Substitutions in a minibinder against YheA

The target was the UPF0342 protein YheA.

Target sequence: MAVNFYDVAYDLENALRGSEEFTRLKNLYDEVNADESAKRMFENFRDVQLRLQQKQMAGEEITQEEVTQAQKTVALVQQHEKISQLMEAEQRMSMLIGELNKIIMKPLEELYGSVEG

Starting binder sequence: GLEELMEKLVELARKTDKPKVQVLVTYAKPDYYDFLLFGYRDNPREATARMERYLRAVLRTVERELQ

Computed backbone of the complex, before any changes:
């Protein structure tokens, strides 16, 4: 009897939508984005994150001034109760999705070896 | 793999007070978690290769700072 794996995939979607991990993430996301000050603070953190990534990939030096500003930015988000909780919820969700992807990809990884690019 | 590379970066950052090392590793962690969440959506081989290049670039900078 053939399994319709799209039906199974939609069951997984429903389980994720009802999970504690997603529920917490959604609530914190909504709280932060409803607070304009918190929203801007988190957006600024994400902007710094992207800029540092781009400079590292390009081989550009990270200046002392940039380090100082990045330290201030991360300290602000880590001290903010709701933003820090949102970041923790995002981390948990990312780890969960990463594990689900490992499970889904396992037959292909066994067939081809690891996906190496 | 990538997990071991990220763990190595975290370990190196734990052993120093150098601000540049702390900043680079602290910001690399959410980049790695973003990769876990979204990296397979488009092109997993390209996403994985890009993340490896990025984390190795961070490692090179960290190792240079620790010398």
């Amino acid at each position: 009897m053939a399994v319709n794996f799209y039906d199974v995939a939609y069951d997984l979607e429903n389980a994720l939508r009802g999970s504690e991990e997603f529920t917490r993430l959604k609530n914190l996301y909504d709280e932060v984005n409803a607070d304009e000050s918190a929203k801007r603070m988190f957006e600024n953190f994400r902007d710094v994150q992207l800029r540092l990534q781009q400079k590292q990939m390009a081989g550009e030096e990270i200046t002392q001034e940039e380090v100082t500003q990045a330290q201030k930015t991360v300290a602000l988000v880590q001290q903010h109760e709701k933003i820090s909780q949102l970041m923790e919820a995002e981390q948990r969700m990312s780890m969960l999705i990463g594990e689900l992807n490992k499970i889904i990809m396992k037959p292909l990884e066994e067939l081809y070896g690891s996906v190496e690019g | 793999g990538l997990e071991e590379l990220m763990e190595k970066l975290v370990e190196l950052a734990r052993k120093t007070d150098k601000p540049k090392v702390q900043v680079l590793v602290t910001y690399a962690k959410p980049d790695y978690y973003d990769f876990l969440l979204f990296g397979y959506r488009d092109n997993p081989r390209e996403a994985t290769a890009r993340m490896e290049r990025y984390l190795r670039a961070v490692l090179r900078t960290v190792e240079r700072e620790l010398q």

All structures and binding effects described here were predicted by computation, and none was measured.

P30G with D31Y was predicted to be unfavorable for binding. Binder Gly30 hardly reached target Gln49, against which the proline had rested, and Tyr31 lost the aspartate's hydrogen bonds to target Gln49 and Gln53. Glycine may also have loosened the binder's second helix. The starting design remained the incumbent.

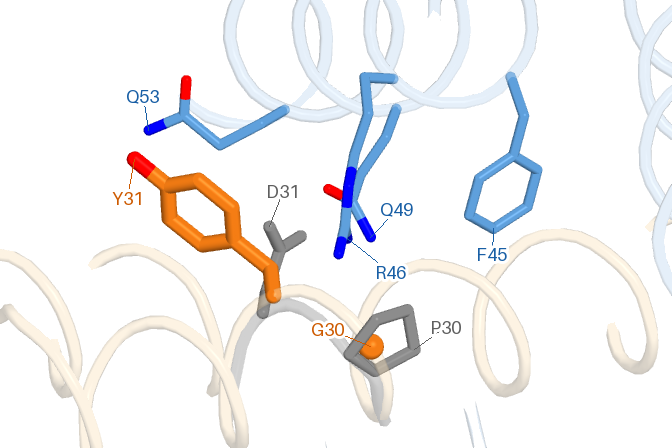
P30G and D31Y near target Gln49 and Gln53, with old side chains gray, new ones orange and target residues blue. Only one of the repeated predictions is pictured each time, with dashes for its possible hydrogen bonds; the text goes by what most predictions agree on, which may be fewer bonds.

P19V with L24I pushed predicted binding sharply downward. Binder Pro19 had grazed target Val67 and Gln71, and Leu24 had leaned on target Gln56. The variant could not be placed reliably, so no new contacts explained the loss, though both new side chains were beta-branched and may have suited the helix poorly.

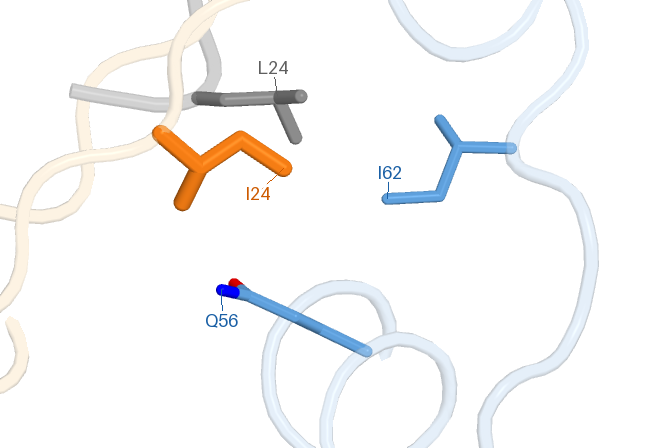
L24I beside target Gln56 and Ile62.

For the variant with P30F and L37R, the computed result was a gain in binding over the incumbent. Binder Phe30 traded the proline's contact with target Gln49 for hydrophobic Phe45, Val74 and Met87. Binder Arg37 gave up target Ile97 but reached Met93 and hydrogen-bonded to Ser94 and the Glu90 backbone. Either nonpolar burial or the new bonds could have helped, and both substitutions were carried forward.

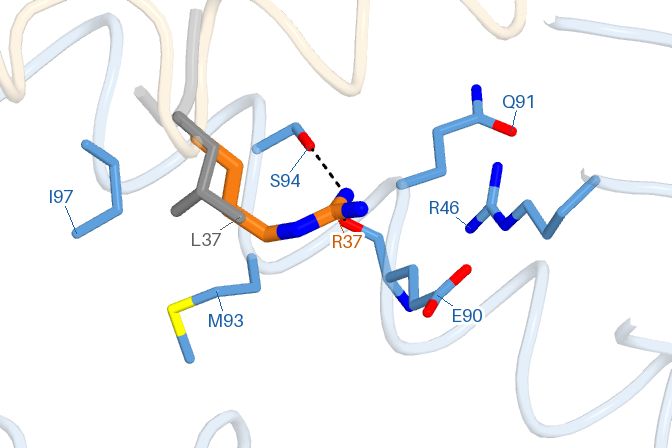
L37R among target Glu90, Met93, Ser94 and Ile97.

Relative to the incumbent, Y27W, F30Y and R53V weakened the modelled association. Binder Trp27 stayed in the target pocket lined by Phe45, Val48 and Leu52 but lost the tyrosine's hydrogen bonds to the Ala70 and Val74 backbones. The more polar Tyr30 lost target Val74, while Val53 still touched target Met57. The larger rings may have fitted less well.

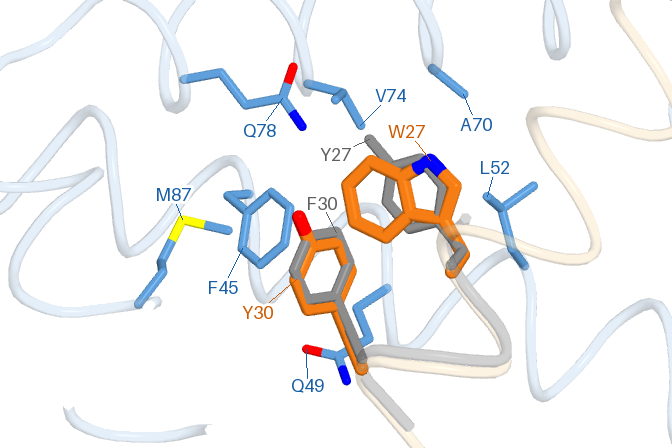
Y27W and F30Y near target Phe45, Ala70, Val74 and Met87.

D31N with D34S was unfavorable for predicted binding. Binder Asn31 held target Gln49 but released Gln53. Binder Ser34, short and uncharged, lost the salt bridge to target Arg46 and the hydrogen bond to Gln49. This thinner polar network was a plausible cause.

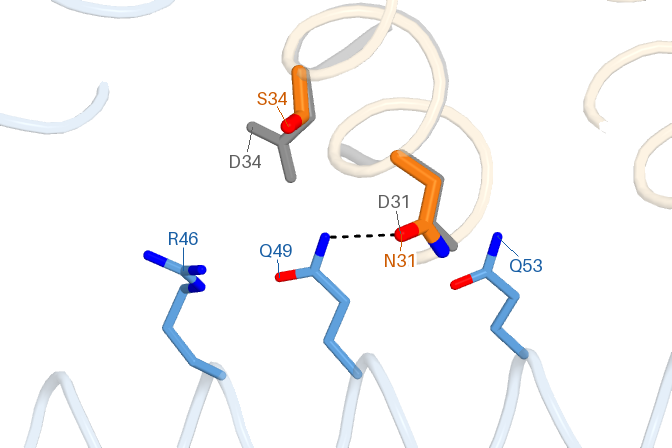
D31N and D34S facing target Arg46, Gln49 and Gln53.

Y27F with F30P moved expected binding downward. Binder Phe27 kept the pocket contacts but had no hydroxyl to bond with the target backbone. Restoring proline at binder position 30 gave up that site's contacts with target Val74 and Met87, which suggested that the ring's reach mattered.

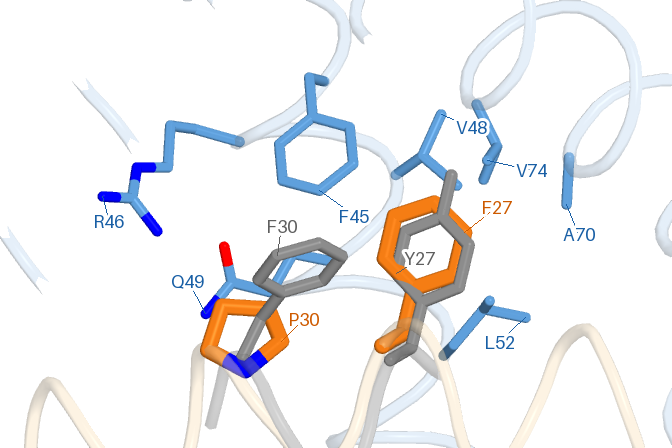
Y27F and F30P near target Phe45, Gln49, Ala70 and Val74.

Binding was computed for V23A, R50Q and T61I together, and the result was a loss against the incumbent. The smaller binder Ala23 kept target Gln71 but lost Val67. On the binder's third helix, Gln50 and Ile61 gave up hydrogen bonds to target Gln53 and Gln56, respectively. Any of these could have contributed.

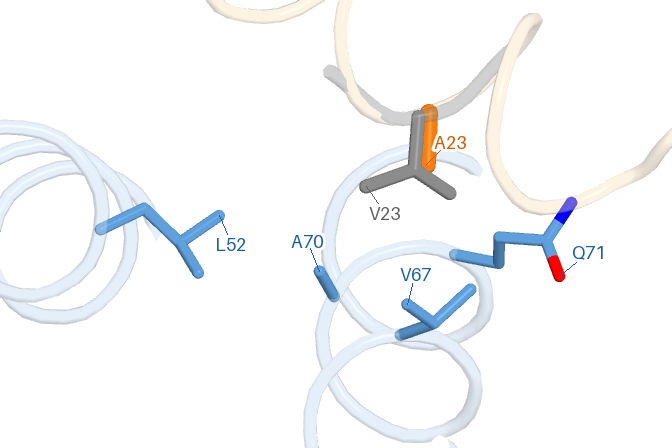
V23A beside target Val67, Ala70 and Gln71.

Compared with the incumbent, F30M with A57G weakened the predicted association. Binder Met30 retained only target Phe45, losing Val74 and Met87. Binder Gly57 made a backbone hydrogen bond to target Gln56, which the alanine had merely brushed. A flexible chain probably replaced the ring poorly, and glycine may have destabilized the third helix.

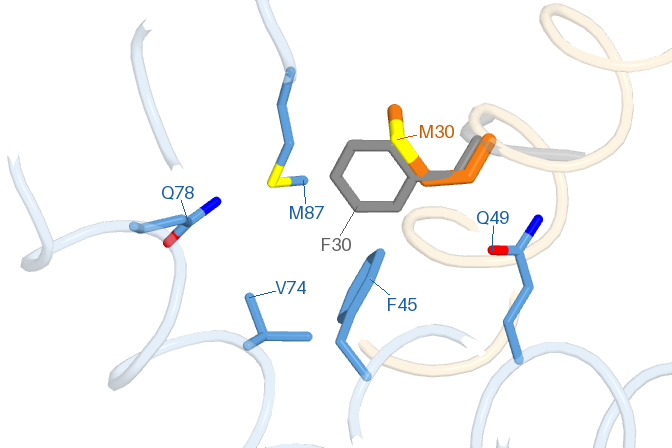
F30M near target Phe45, Val74 and Met87.

The combination of D31Q, D34L and L36Y was modelled as unfavorable for binding. Binder Gln31 preserved the hydrogen bonds to target Gln49 and Gln53, and Tyr36 lay against target Ser94 as the leucine had. Binder Leu34 still touched target Arg46 but could not pair with its charge, one possible source of the loss.

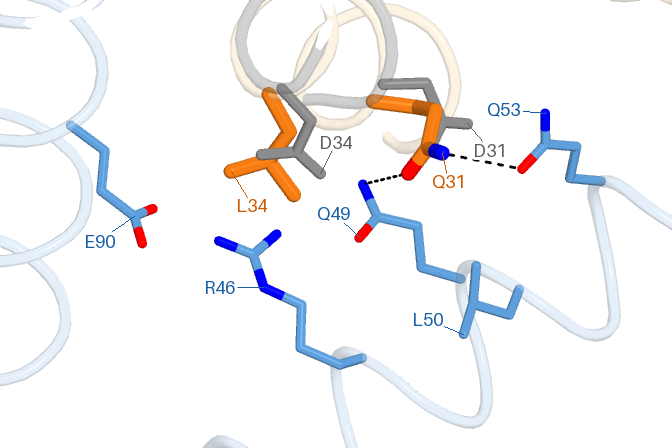
D31Q and D34L near target Arg46, Gln49 and Gln53.

Together, R37L, R53Q and A57M drove predicted binding downward. Binder Leu37 regained target Ile97 but surrendered the hydrogen bonds to Glu90 and Ser94. Binder Gln53 kept its contact with target Met57, which the binder's new methionine also reached. The added packing apparently did not repay the lost polar contacts.

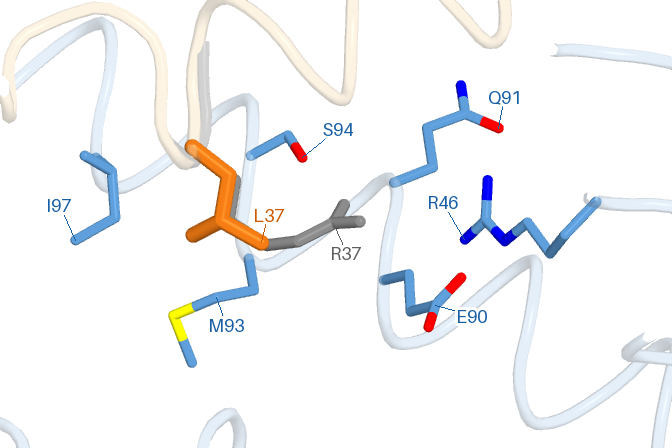
R37L among target Glu90, Met93, Ser94 and Ile97.

For Y27F with D34K, predicted binding came out roughly level with the incumbent. Binder Phe27 again filled the pocket without hydrogen bonds, and Lys34 lost the aspartate's links to target Arg46 and Gln49. The contacts did not explain why these losses were tolerated. Neither substitution was retained from this variant.

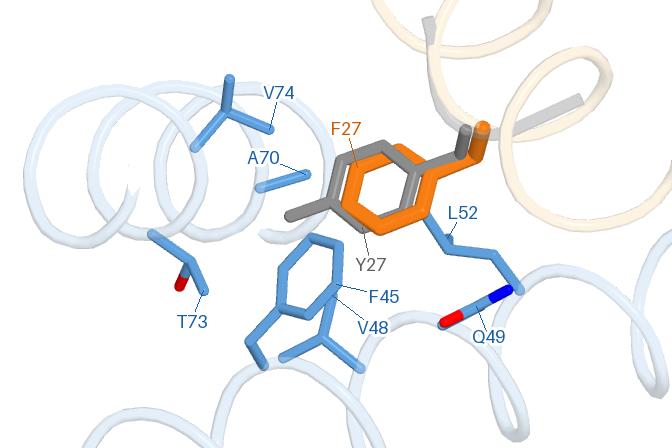
Y27F among target Phe45, Val48, Leu52, Ala70 and Val74.

Relative to the incumbent, E3W, F30T and D34W weakened the computed association. The tryptophans at binder positions 3 and 34 removed salt bridges to target Lys102 and Arg46, respectively. The small binder Thr30 touched target Phe45 and Gln49 but fell short of Val74 and Met87, so both charge pairing and burial may have suffered.

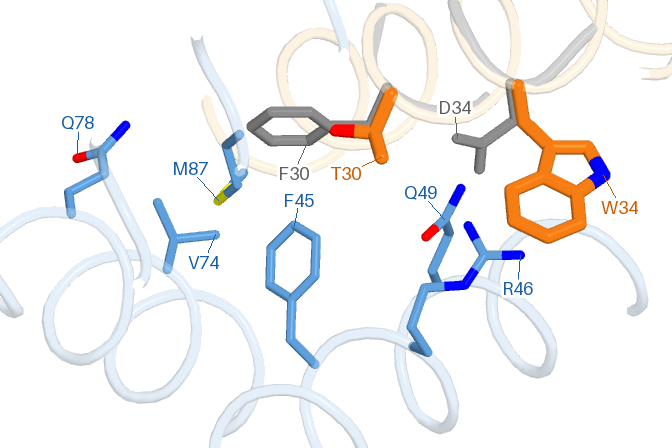
F30T and D34W near target Phe45, Arg46, Gln49 and Met87.

E3Y, L24M and R53S were jointly unfavorable for predicted binding. Binder Tyr3 lost the salt bridge to target Lys102, Met24 only skimmed target Gln56, and Ser53 no longer reached target Met57. Each new side chain engaged the target less than its predecessor.

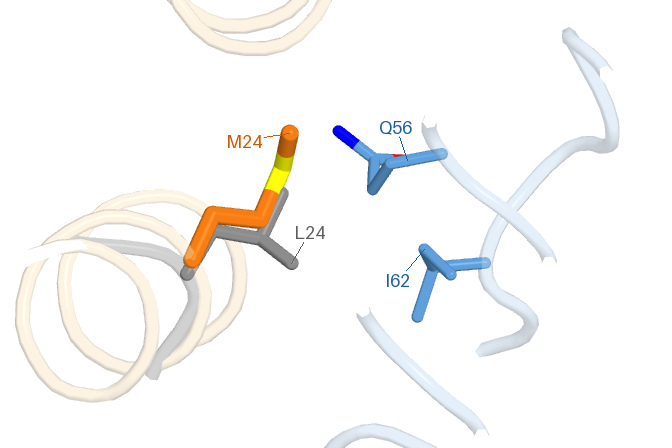
L24M beside target Gln56 and Ile62.

M6L, Y27F and D31N pushed predicted binding upward. Binder position 6, in the first helix, had no lasting target contact before or after. Binder Phe27 kept its packing without the hydroxyl's bonds, Asn31 held target Gln49 but not Gln53, and binder Val23 picked up target Ala70. With the substituted sites only losing contacts, the gain had no clear explanation at the interface. All three substitutions were carried forward.

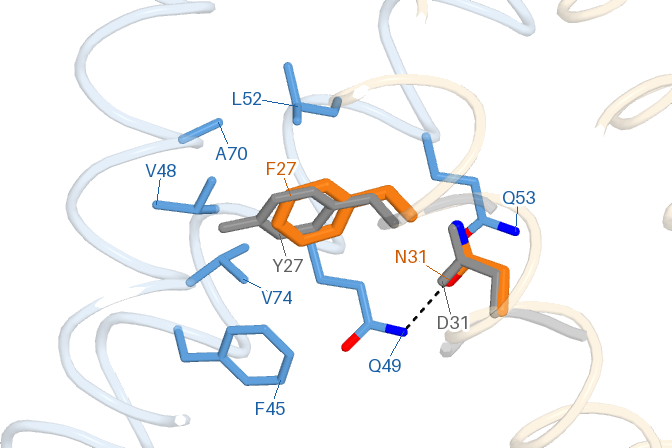
Y27F and D31N near target Phe45, Gln49, Gln53 and Val74.

When binding was modelled for F38H, D42G and R64K, the result was a gain over the incumbent. None of these binder positions steadily touched the target in either form, and the only new interface feature was binder Asp34 lying near the like-charged target Glu90. The effect may have been indirect, perhaps through glycine easing the binder's loop. This variant became the incumbent.

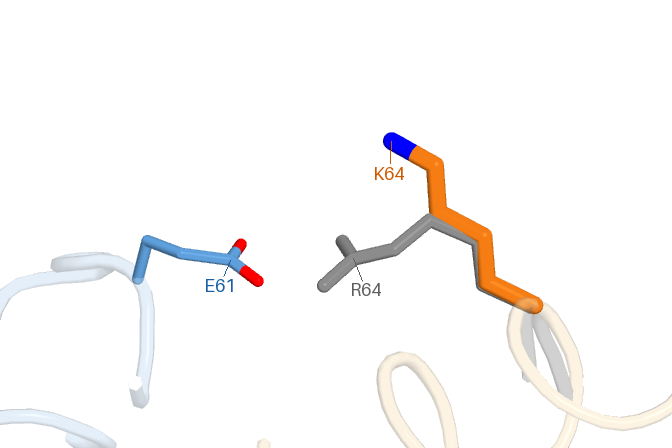
R64K shown with target Glu61.

Against that incumbent, N31Y, Y33F and L36E greatly weakened the predicted association. Binder Tyr31 lost the hydrogen bond to target Gln49, and nearby binder Asp34 lost its links to target Arg46 and Gln49. Binder Phe33 and Glu36 kept their predecessors' contacts around target Ser94. As in the earlier D31Y variant, a bulky ring may have disturbed the polar network.

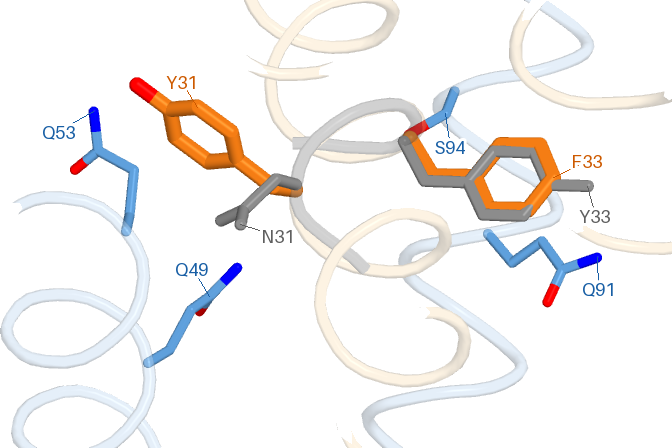
Y33F and N31Y near target Gln49, Gln53, Gln91 and Ser94.

D34I, R50Q and A57L were predicted to be strongly unfavorable for binding. Binder Ile34 lost the bonds to target Arg46 and Gln49, position 50 remained peripheral, and Leu57 exchanged a backbone hydrogen bond to target Gln56 for contact with Met57. Farther away, binder Lys20 lost target Ile62, hinting that the binder had shifted.

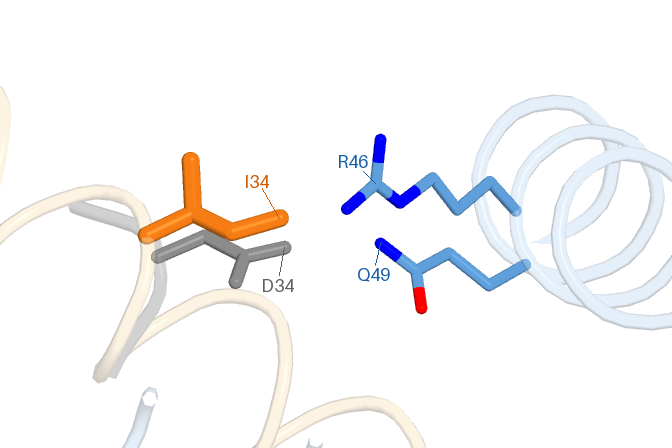
D34I facing target Arg46 and Gln49.

R50E, R53Q and Y54H sent computed binding downward. Binder Glu50 stayed at the margin, Gln53 still met target Met57, and His54 kept the tyrosine's target partners Gln53, Gln56 and Met57. Binder Asn31 stopped packing against target Gln49. The contacts explained little, though the smaller histidine ring may have covered less surface.

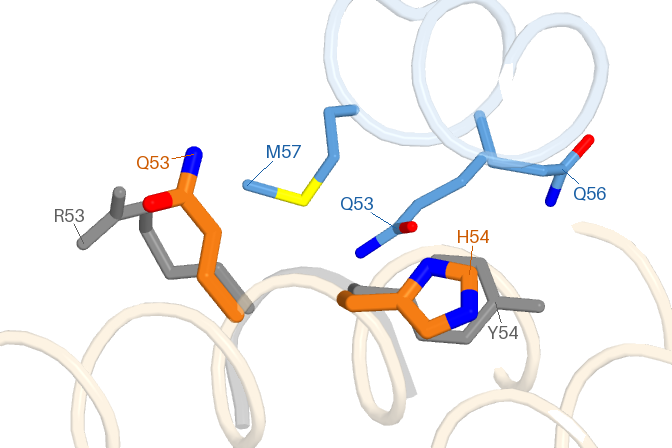
Y54H and R53Q near target Gln53, Gln56 and Met57.

The best design overall carried M6L, Y27F, P30F, D31N, L37R, F38H, D42G and R64K. It had a confidently modelled interface and was predicted to bind far better than the starting design.

Final binder sequence: GLEELLEKLVELARKTDKPKVQVLVTFAKFNYYDFLRHGYRGNPREATARMERYLRAVLRTVEKELQ

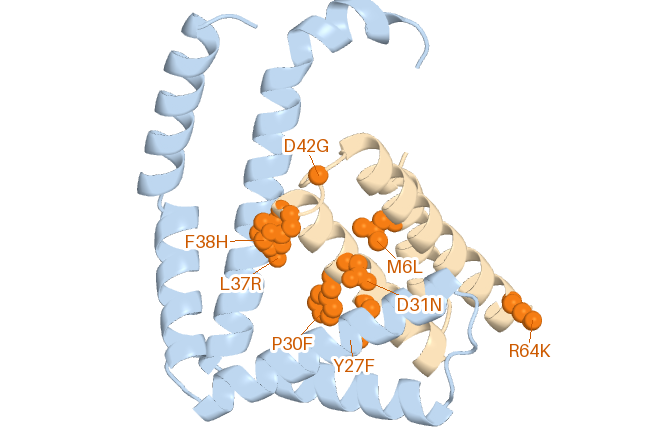
The final complex, with the target pale blue, the binder pale orange and side chains that differ from the start as orange spheres.

The predictions favored a binder whose second helix carried most of the interface, with phenylalanines at positions 27 and 30 covering target Phe45, Val48, Leu52, Ala70, Val74 and Met87. The hydroxyl at 27 was dispensable, whereas every variant that replaced Phe30 fared worse. Beside this core they favored a compact hydrogen-bonding residue at 31 for target Gln49, aspartate at 34 for target Arg46, and arginine at 37 for target Glu90 and Ser94. One variant with lysine at 34 held level, so that salt bridge did not appear essential.

At the edges, the favored design kept binder Lys20 paired with target Glu61, nonpolar Val23 and Leu24 against target Val67 and Gln56, Tyr33 and Leu36 on target Ser94, and aromatic Tyr54 across target Gln53, Gln56 and Met57. The predictions argued against tyrosine at binder position 31, hydrophobic residues at 34, glycine in the contacting helices, and P19V with L24I. Because every variant combined substitutions, these preferences for single positions remained inferences.